# A minibinder against a DUF4176 domain-containing protein

The binder covered a surface made largely of loops and strands on a DUF4176 domain-containing protein from Bacillales. That surface combined an exposed strand edge, a shallow hydrophobic patch and a rim bearing acidic side chains. All structures and binding outcomes described here came from computation, and none was measured.

Target sequence: MTVRFNTTALHIGEDLLPIGSVVRMEGVEPNIMIYGRKQSGIGGGDRVWDYVGCPYPQGHLSSDTNLFFDHEHIRELIFKGLETAGEIELRKELRRLTAEKN

Starting binder, 85 residues: QKVQYTPEGGYLANFAKIHVGISPEEFKKIIKELKSLSEEEKEKRIEEIAKEFLELYEKRQEPLSELTQKLMILFIKDSLEALAR

Predicted complex (target, then binder):
Amino acid sequence: MTVRFNTTALHIGEDLLPIGSVVRMEGVEPNIMIYGRKQSGIGGGDRVWDYVGCPYPQGHLSSDTNLFFDHEHIRELIFKGLETAGEIELRKELRRLTAEKN
Amino acid sequence: QKVQYTPEGGYLANFAKIHVGISPEEFKKIIKELKSLSEEEKEKRIEEIAKEFLELYEKRQEPLSELTQKLMILFIKDSLEALAR
Repeated sequence: MTVRFNTTALHIGEDLLPIGSVVRMEGVEPNIMIYGRKQSGIGGGDRVWDYVGCPYPQGHLSSDTNLFFDHEHIRELIFKGLETAGEIELRKELRRLTAEKN
Repeated sequence: QKVQYTPEGGYLANFAKIHVGISPEEFKKIIKELKSLSEEEKEKRIEEIAKEFLELYEKRQEPLSELTQKLMILFIKDSLEALAR
């Protein structure tokens, strides 16, 4: 399998993915776009999830369509969001802050 | 309440339970019905169910704008289609 096929697989990695990333998970029918990280939901407030996302391509429809999930639940990275210096700095800070609470 | 990832649960099933008021048992019956239909009848039935889900959702939650209603129906339809495949 050498033609164009294999080279489009995106590596998930161990670090938090940037917001704007689109992922697939088993048992989750739509693709999910990540729009928040290290969040807890309204009313559910005591657990911090690695990600919150919304259906793709429909986008954010209401707070009720938010999906909270962890990095380990991701089965495929379809699109990796923008990585700026600011995003990389925030990623490190998020990991540090939530490691203290764990 | 919020929809959370679980290894056992489906995204739409959990949305339906939490925000629409459809029991897991009723949801399973809906999926079984859809899988038993021809593709033509399945498409028609999925549209009917998605509209019913939206109606029930709006009774329990704040109303949505007309455009958001249409997008919500598309999200529900896409998810039902995937489950009934």

In the starting model, the binder's N-terminal loop ran along the target's strand at F68. Binder helix 1 lay across the target's V28, E29, P30, D64 and T65, while helix 4 covered its P55, Q58 and L61 and reached E29. Each round altered the current lead, the best design up to that point, and was judged against it. Numbered positions always belong to the binder.

## The two ends of the binder

Round 1 changed L to A at position 71, in helix 4, where the leucine had rested against the target's L61. The substitution was predicted to be harmless, with no real gain, and was not kept. Alanine only grazed the target's Q58 and L61, while binder F75 picked up the target's P30. Neighbouring side chains probably covered L61 well enough without the leucine.

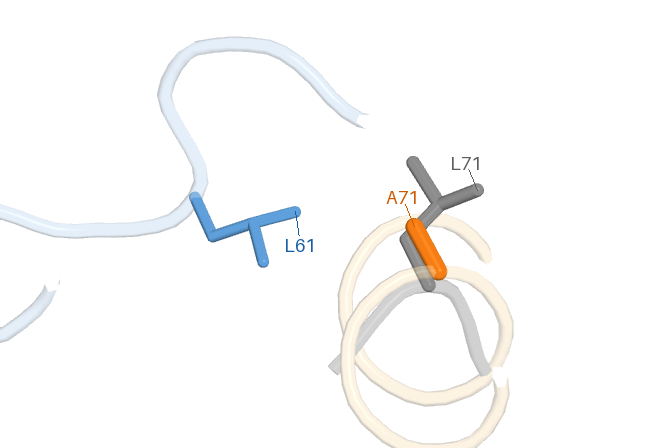
L to A at position 71 beside the target's L61, with the old side chain in gray, the new one in orange and target residues in blue. These views use one predicted model apiece and draw its polar contacts as dashes; a bond that most other predictions lack is treated as absent in the text.

Round 2 paired Q to V at position 1 with Y to R at position 11. The glutamine had brushed the target's I42. The tyrosine, in helix 1, had packed against the target's V28, P30 and L67 and hydrogen-bonded to the backbone of G27 and T65. Together they were predicted to be very harmful and were dropped. No reliable bound arrangement emerged. A charge on a hydrophobic patch was a plausible cause, though the two effects could not be separated.

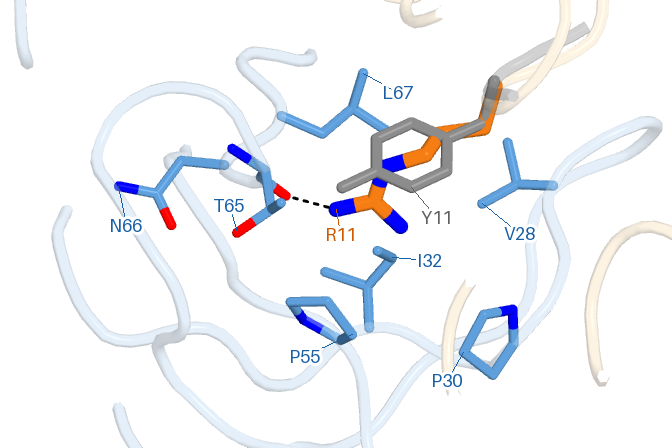
Y to R at position 11, with the target's V28, P30, I32, P55, T65, N66 and L67.

Round 3 combined L to H at position 12 with A to E at position 82. The leucine's backbone had hydrogen-bonded to the target's E29, which the alanine touched lightly. This pair was also predicted to be severely harmful and was discarded. The model could not place the binder with confidence. Either losing the leucine or adding an acid near E29 could have been responsible.

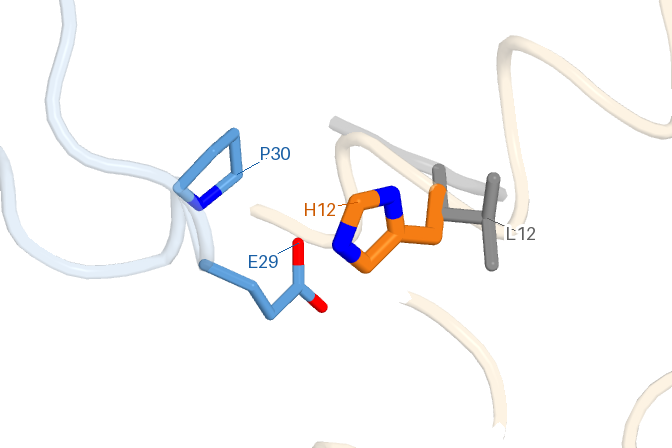
L to H at position 12, near the target's E29 and P30.

## The strand edge and helix 1

Round 4 changed V to L at position 3, in the N-terminal loop, where the valine paired backbone to backbone with the target's F68. The substitution was predicted to be helpful, and the variant became the current lead. Leucine kept the pairing and reached the target's T65, and binder F75 gained contact with P30. The longer hydrophobic side chain apparently filled space that valine left open.

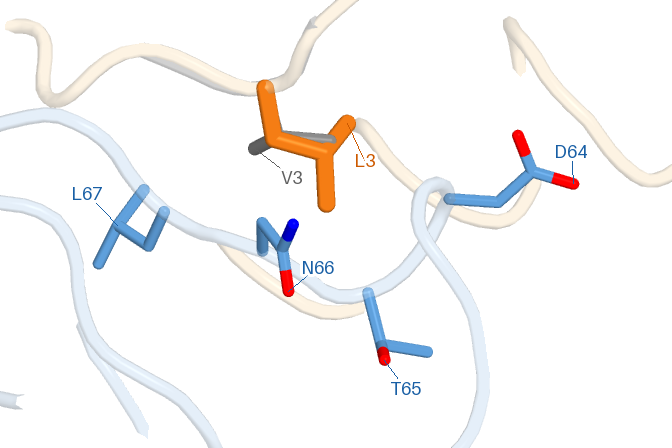
V to L at position 3, alongside the target's D64, T65, N66 and L67.

Round 5 tried F to N at position 15, whose ring lay on the target's D64 and T65. The prediction was that this would be very harmful, so phenylalanine stayed. The variant had no dependable docked structure. A small polar amide probably could not replace the broad ring, which may also have supported the binder's own fold.

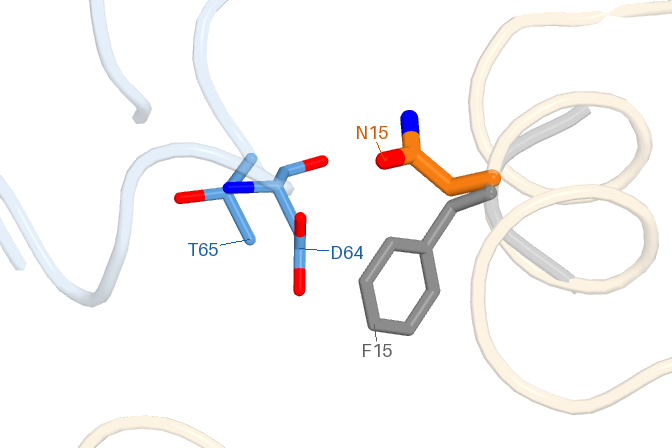
F to N at position 15, with the variant laid onto the earlier design's pose beside the target's D64 and T65.

Round 6 made a single substitution, L to E at position 12, the residue whose backbone bonded to the target's E29. It was predicted to be strongly harmful and was rejected. Glutamate lay against E29 and hydrogen-bonded to its backbone. Elsewhere contacts shifted, with binder L3 leaving the target's T65 and binder L71 leaving L61. Neighbouring acids may have been unfavourable, but losing a leucine that helped seat helix 1 could also explain the result.

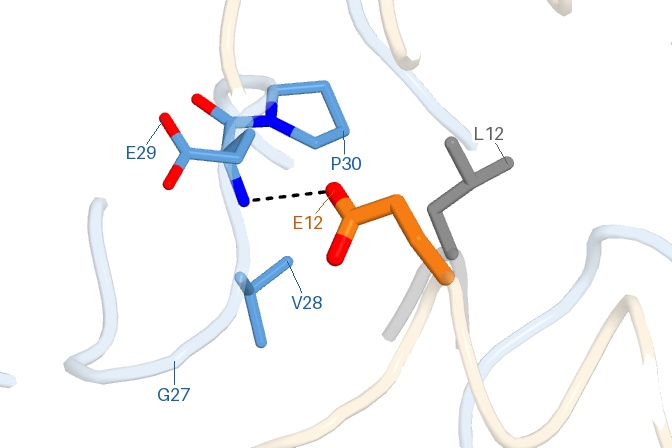
L to E at position 12, with the target's G27, V28, E29 and P30.

## Helix 4 and the loop before it

Round 7 changed L to F at position 83, near the end of helix 4, where leucine packed against the target's E29. Predicted to be harmful, it was not adopted. Phenylalanine still touched E29, but binder S79 lost that contact and binder F75 came off the target's P30. The bulkier ring may have propped the helix away from this loop.

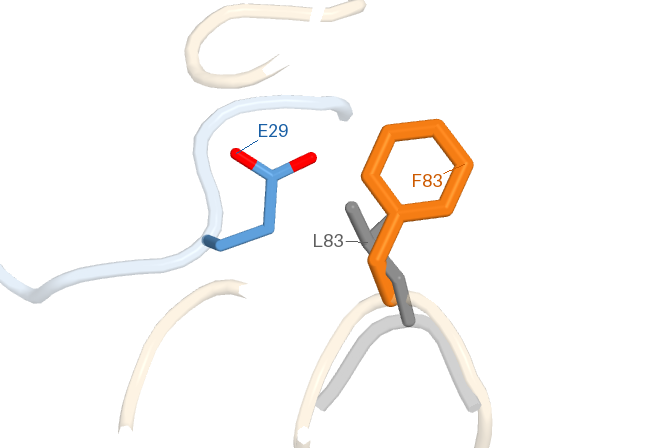
L to F at position 83, next to the target's E29.

Round 8 introduced S to E at position 79, another residue resting on the target's E29. This too was predicted to be harmful, and serine was retained. Glutamate packed against E29 and P30, bringing like charges close together. Binder A82 lost contact with E29, and the hydrogen bonds from binder D78 to Q58 and binder Y5 to E26 disappeared. Both size and charge probably counted against it.

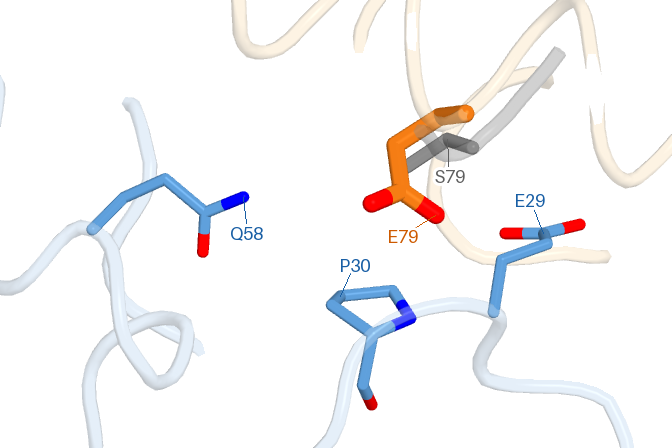
S to E at position 79, among the target's E29, P30 and Q58.

Round 9 joined Q to R at position 61, in a loop, with T to Y at position 68, in helix 4. The old residues had made only glancing contact with the target's D64 and L61, respectively. The pair was predicted to be harmless but no better, so the current lead stood. Arginine formed a salt bridge with D64 and tyrosine packed on L61, while binder K2 lost the target's G41. Such additions may have been too exposed to matter much.

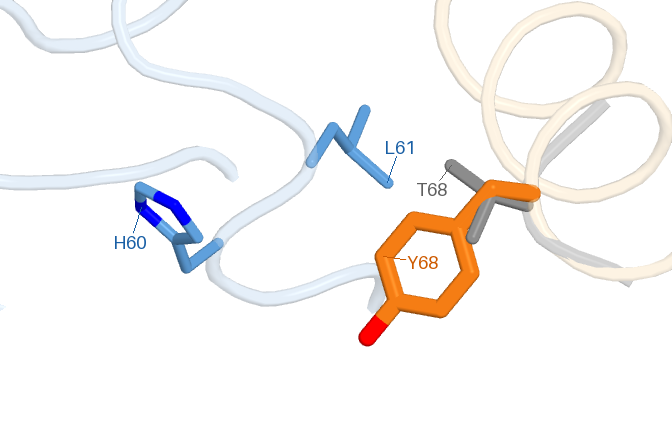
T to Y at position 68, with the target's H60 and L61.

## Helix 1 and its flanking contacts

Round 10 combined L to H at position 12 with H to N at position 19. The leucine had bonded through its backbone to the target's E29, and the histidine had rested on D64. The combination was predicted to be very harmful and was set aside. Both contacts survived, and the new histidine packed on E29 and P30, but binder L3 lost T65 and binder F75 lost P30. Neither substitution was isolated, although every variant lacking leucine at position 12 had fared poorly in the predictions.

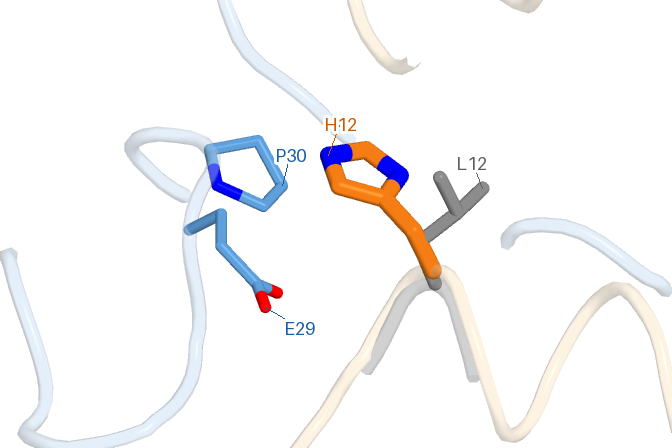
L to H at position 12, beside the target's E29 and P30.

Round 11 tested Y to L at position 11, the tyrosine spanning the target's V28, P30 and L67 and bonding to G27 and T65. The substitution was predicted to be severely harmful, and tyrosine remained. Leucine touched P30 and L67 but lost V28 and the hydrogen bonds, and binder L3 slipped off T65. Hydrophobicity alone seemed insufficient: the site apparently favoured a ring with a hydroxyl, which the earlier arginine also lacked.

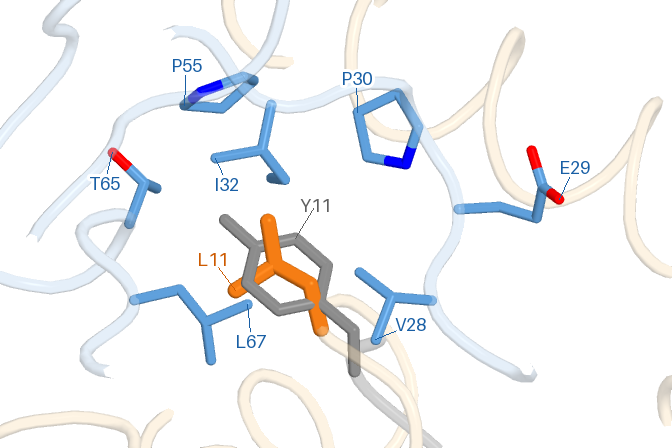
Y to L at position 11, with the target's V28, E29, P30, I32, P55, T65 and L67.

Round 12 changed G to D at position 10 and L to A at position 64, both in loops. The glycine had shared a backbone hydrogen bond with the target's G27, and the leucine had skimmed its L61. Predicted to be highly harmful, the pair went no further. Aspartate lost the bond and sat near the like charge of E29, while alanine made no lasting target contact. Repulsion, lost glycine flexibility or lost leucine packing could each have contributed.

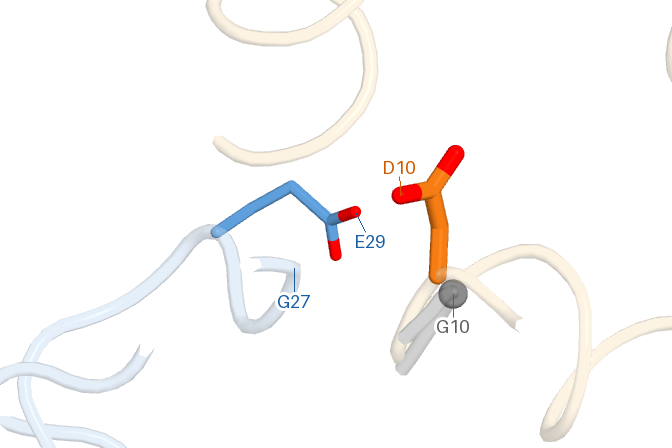
G to D at position 10, near the target's G27 and E29.

## The hydrophobic patch and its borders

Round 13 made F to L at position 75, in helix 4, where the ring covered the target's P30, P55, Q58 and L61. The change was predicted to be helpful and entered the current lead. Leucine kept those contacts and added T65. Binder K2 gained a hydrogen bond to the target's S63, binder L3 reached L67, and binder Y11 bonded to E29, although the bonds from binder Y5 to E26 and binder D78 to Q58 were lost. A smaller hydrophobic residue probably let the surfaces settle together better.

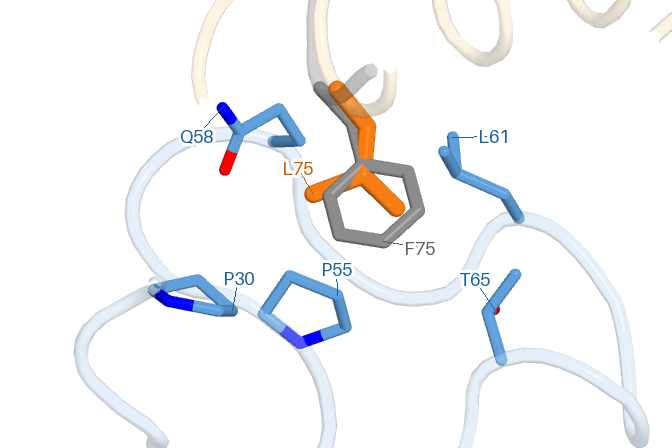
F to L at position 75, against the target's P30, P55, Q58, L61 and T65.

Round 14 tried Q to H at position 61, where glutamine scarcely reached the target's D64. It was predicted to be neutral and was not taken up on its own. Histidine hydrogen-bonded to D64, but an exposed bond may have done little more than replace one with water.

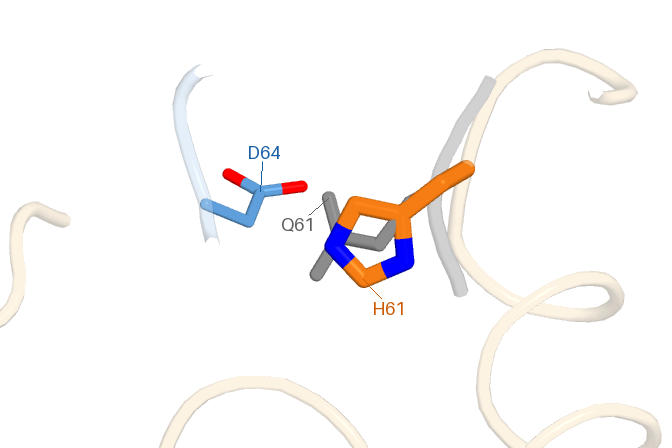
Q to H at position 61, facing the target's D64.

Round 15 combined K to N at position 2 with Q to H at position 61. The lysine had packed on the target's I42 and F68 and hydrogen-bonded to S63, and the glutamine had only brushed D64. The pair was predicted to be helpful, and both were carried forward. Asparagine stayed on F68 and bonded to the backbone of I42 and S63, with its own backbone also pairing with I42. Histidine again bonded to D64. Since histidine alone had made little difference, the gain probably came from the short amide securing the N-terminal loop.

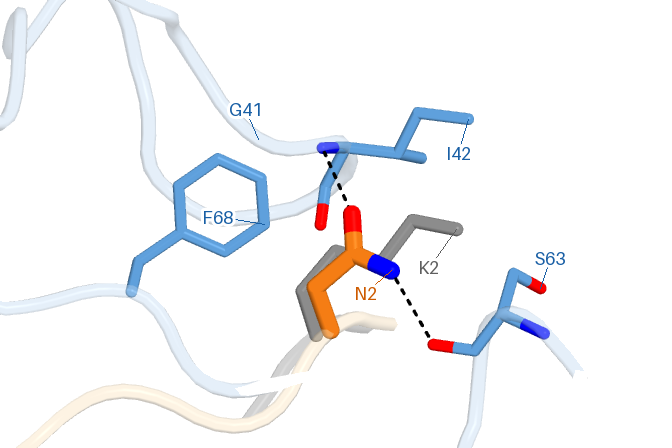
K to N at position 2, with the target's G41, I42, S63 and F68.

Round 16 changed Y to L at position 5. This loop tyrosine had packed among the target's M25, V28, F69 and H73 and paired with the backbone of F68. The predicted effect was very harmful, and the substitution was abandoned. Leucine retained only H73, losing even the backbone pairing. The ring probably both filled the pocket and held the loop against the strand.

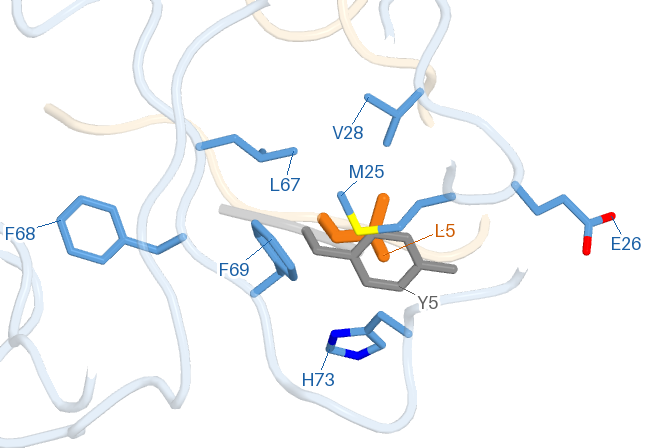
Y to L at position 5, with the target's M25, E26, V28, L67, F68, F69 and H73.

Round 17 tried S to Y at position 79, where serine lay against the target's E29. It was predicted to be harmful, leaving the current lead unchanged. Tyrosine packed on E29 and P30 and hydrogen-bonded to Q58, but binder L75 lost P30 and T65, and binder A82 lost E29. As with glutamate here, a larger side chain seemed to make contacts at its neighbours' expense.

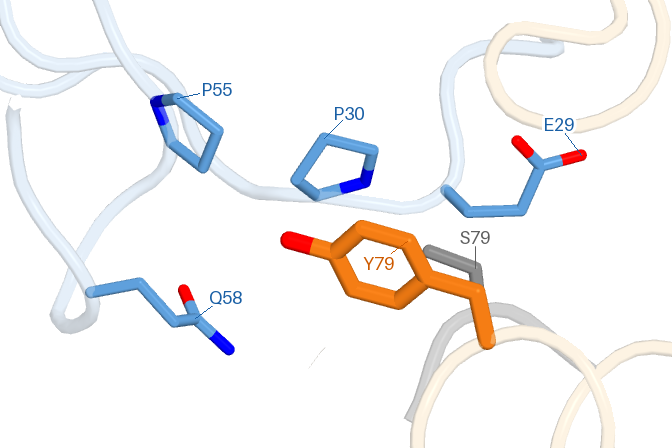
S to Y at position 79, with the target's E29, P30, P55 and Q58.

## The whole interface

The best design came from round 15 and carried K to N at position 2, V to L at position 3, Q to H at position 61 and F to L at position 75. It was predicted to be far better than the starting binder, with a confidently modelled interface.

Final binder: QNLQYTPEGGYLANFAKIHVGISPEEFKKIIKELKSLSEEEKEKRIEEIAKEFLELYEKRHEPLSELTQKLMILLIKDSLEALAR

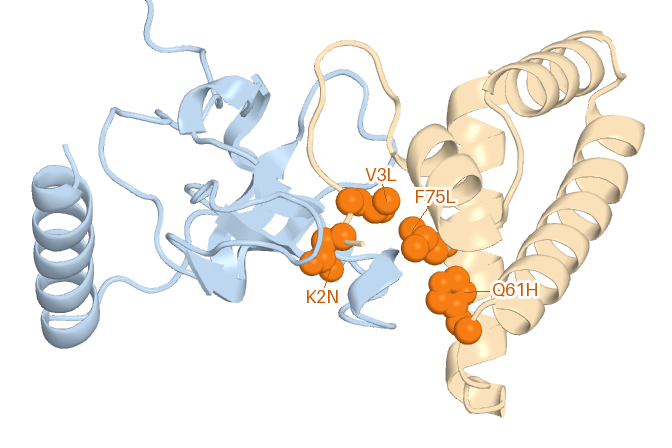
The whole final complex, with the target in pale blue, the binder in pale orange and the side chains that differ from the start as orange spheres.

The predictions favoured an N-terminal loop paired with the target's strand at F68. That meant asparagine at position 2 to bond with the backbone of I42 and S63, leucine at position 3 to reach T65, and tyrosine at position 5 to fill the pocket formed by M25, V28, F69 and H73.

In helix 1, they favoured tyrosine at position 11 over the target's V28, P30 and L67, leucine at position 12 beside E29, and phenylalanine at position 15 over D64 and T65. In helix 4, the preference was for moderate size: leucine rather than phenylalanine at positions 75 and 83, and a small residue such as serine at position 79. Positions 61, 68 and 71 appeared tolerant of the substitutions tried.

The predictions argued against giving up the aromatic rings at positions 5, 11 and 15, and against crowding the end of helix 4. They also suggested avoiding acids near the target's E29: every variant with a new one, at position 10, 12, 79 or 82, was predicted to be harmful, although charge was never the only thing that changed.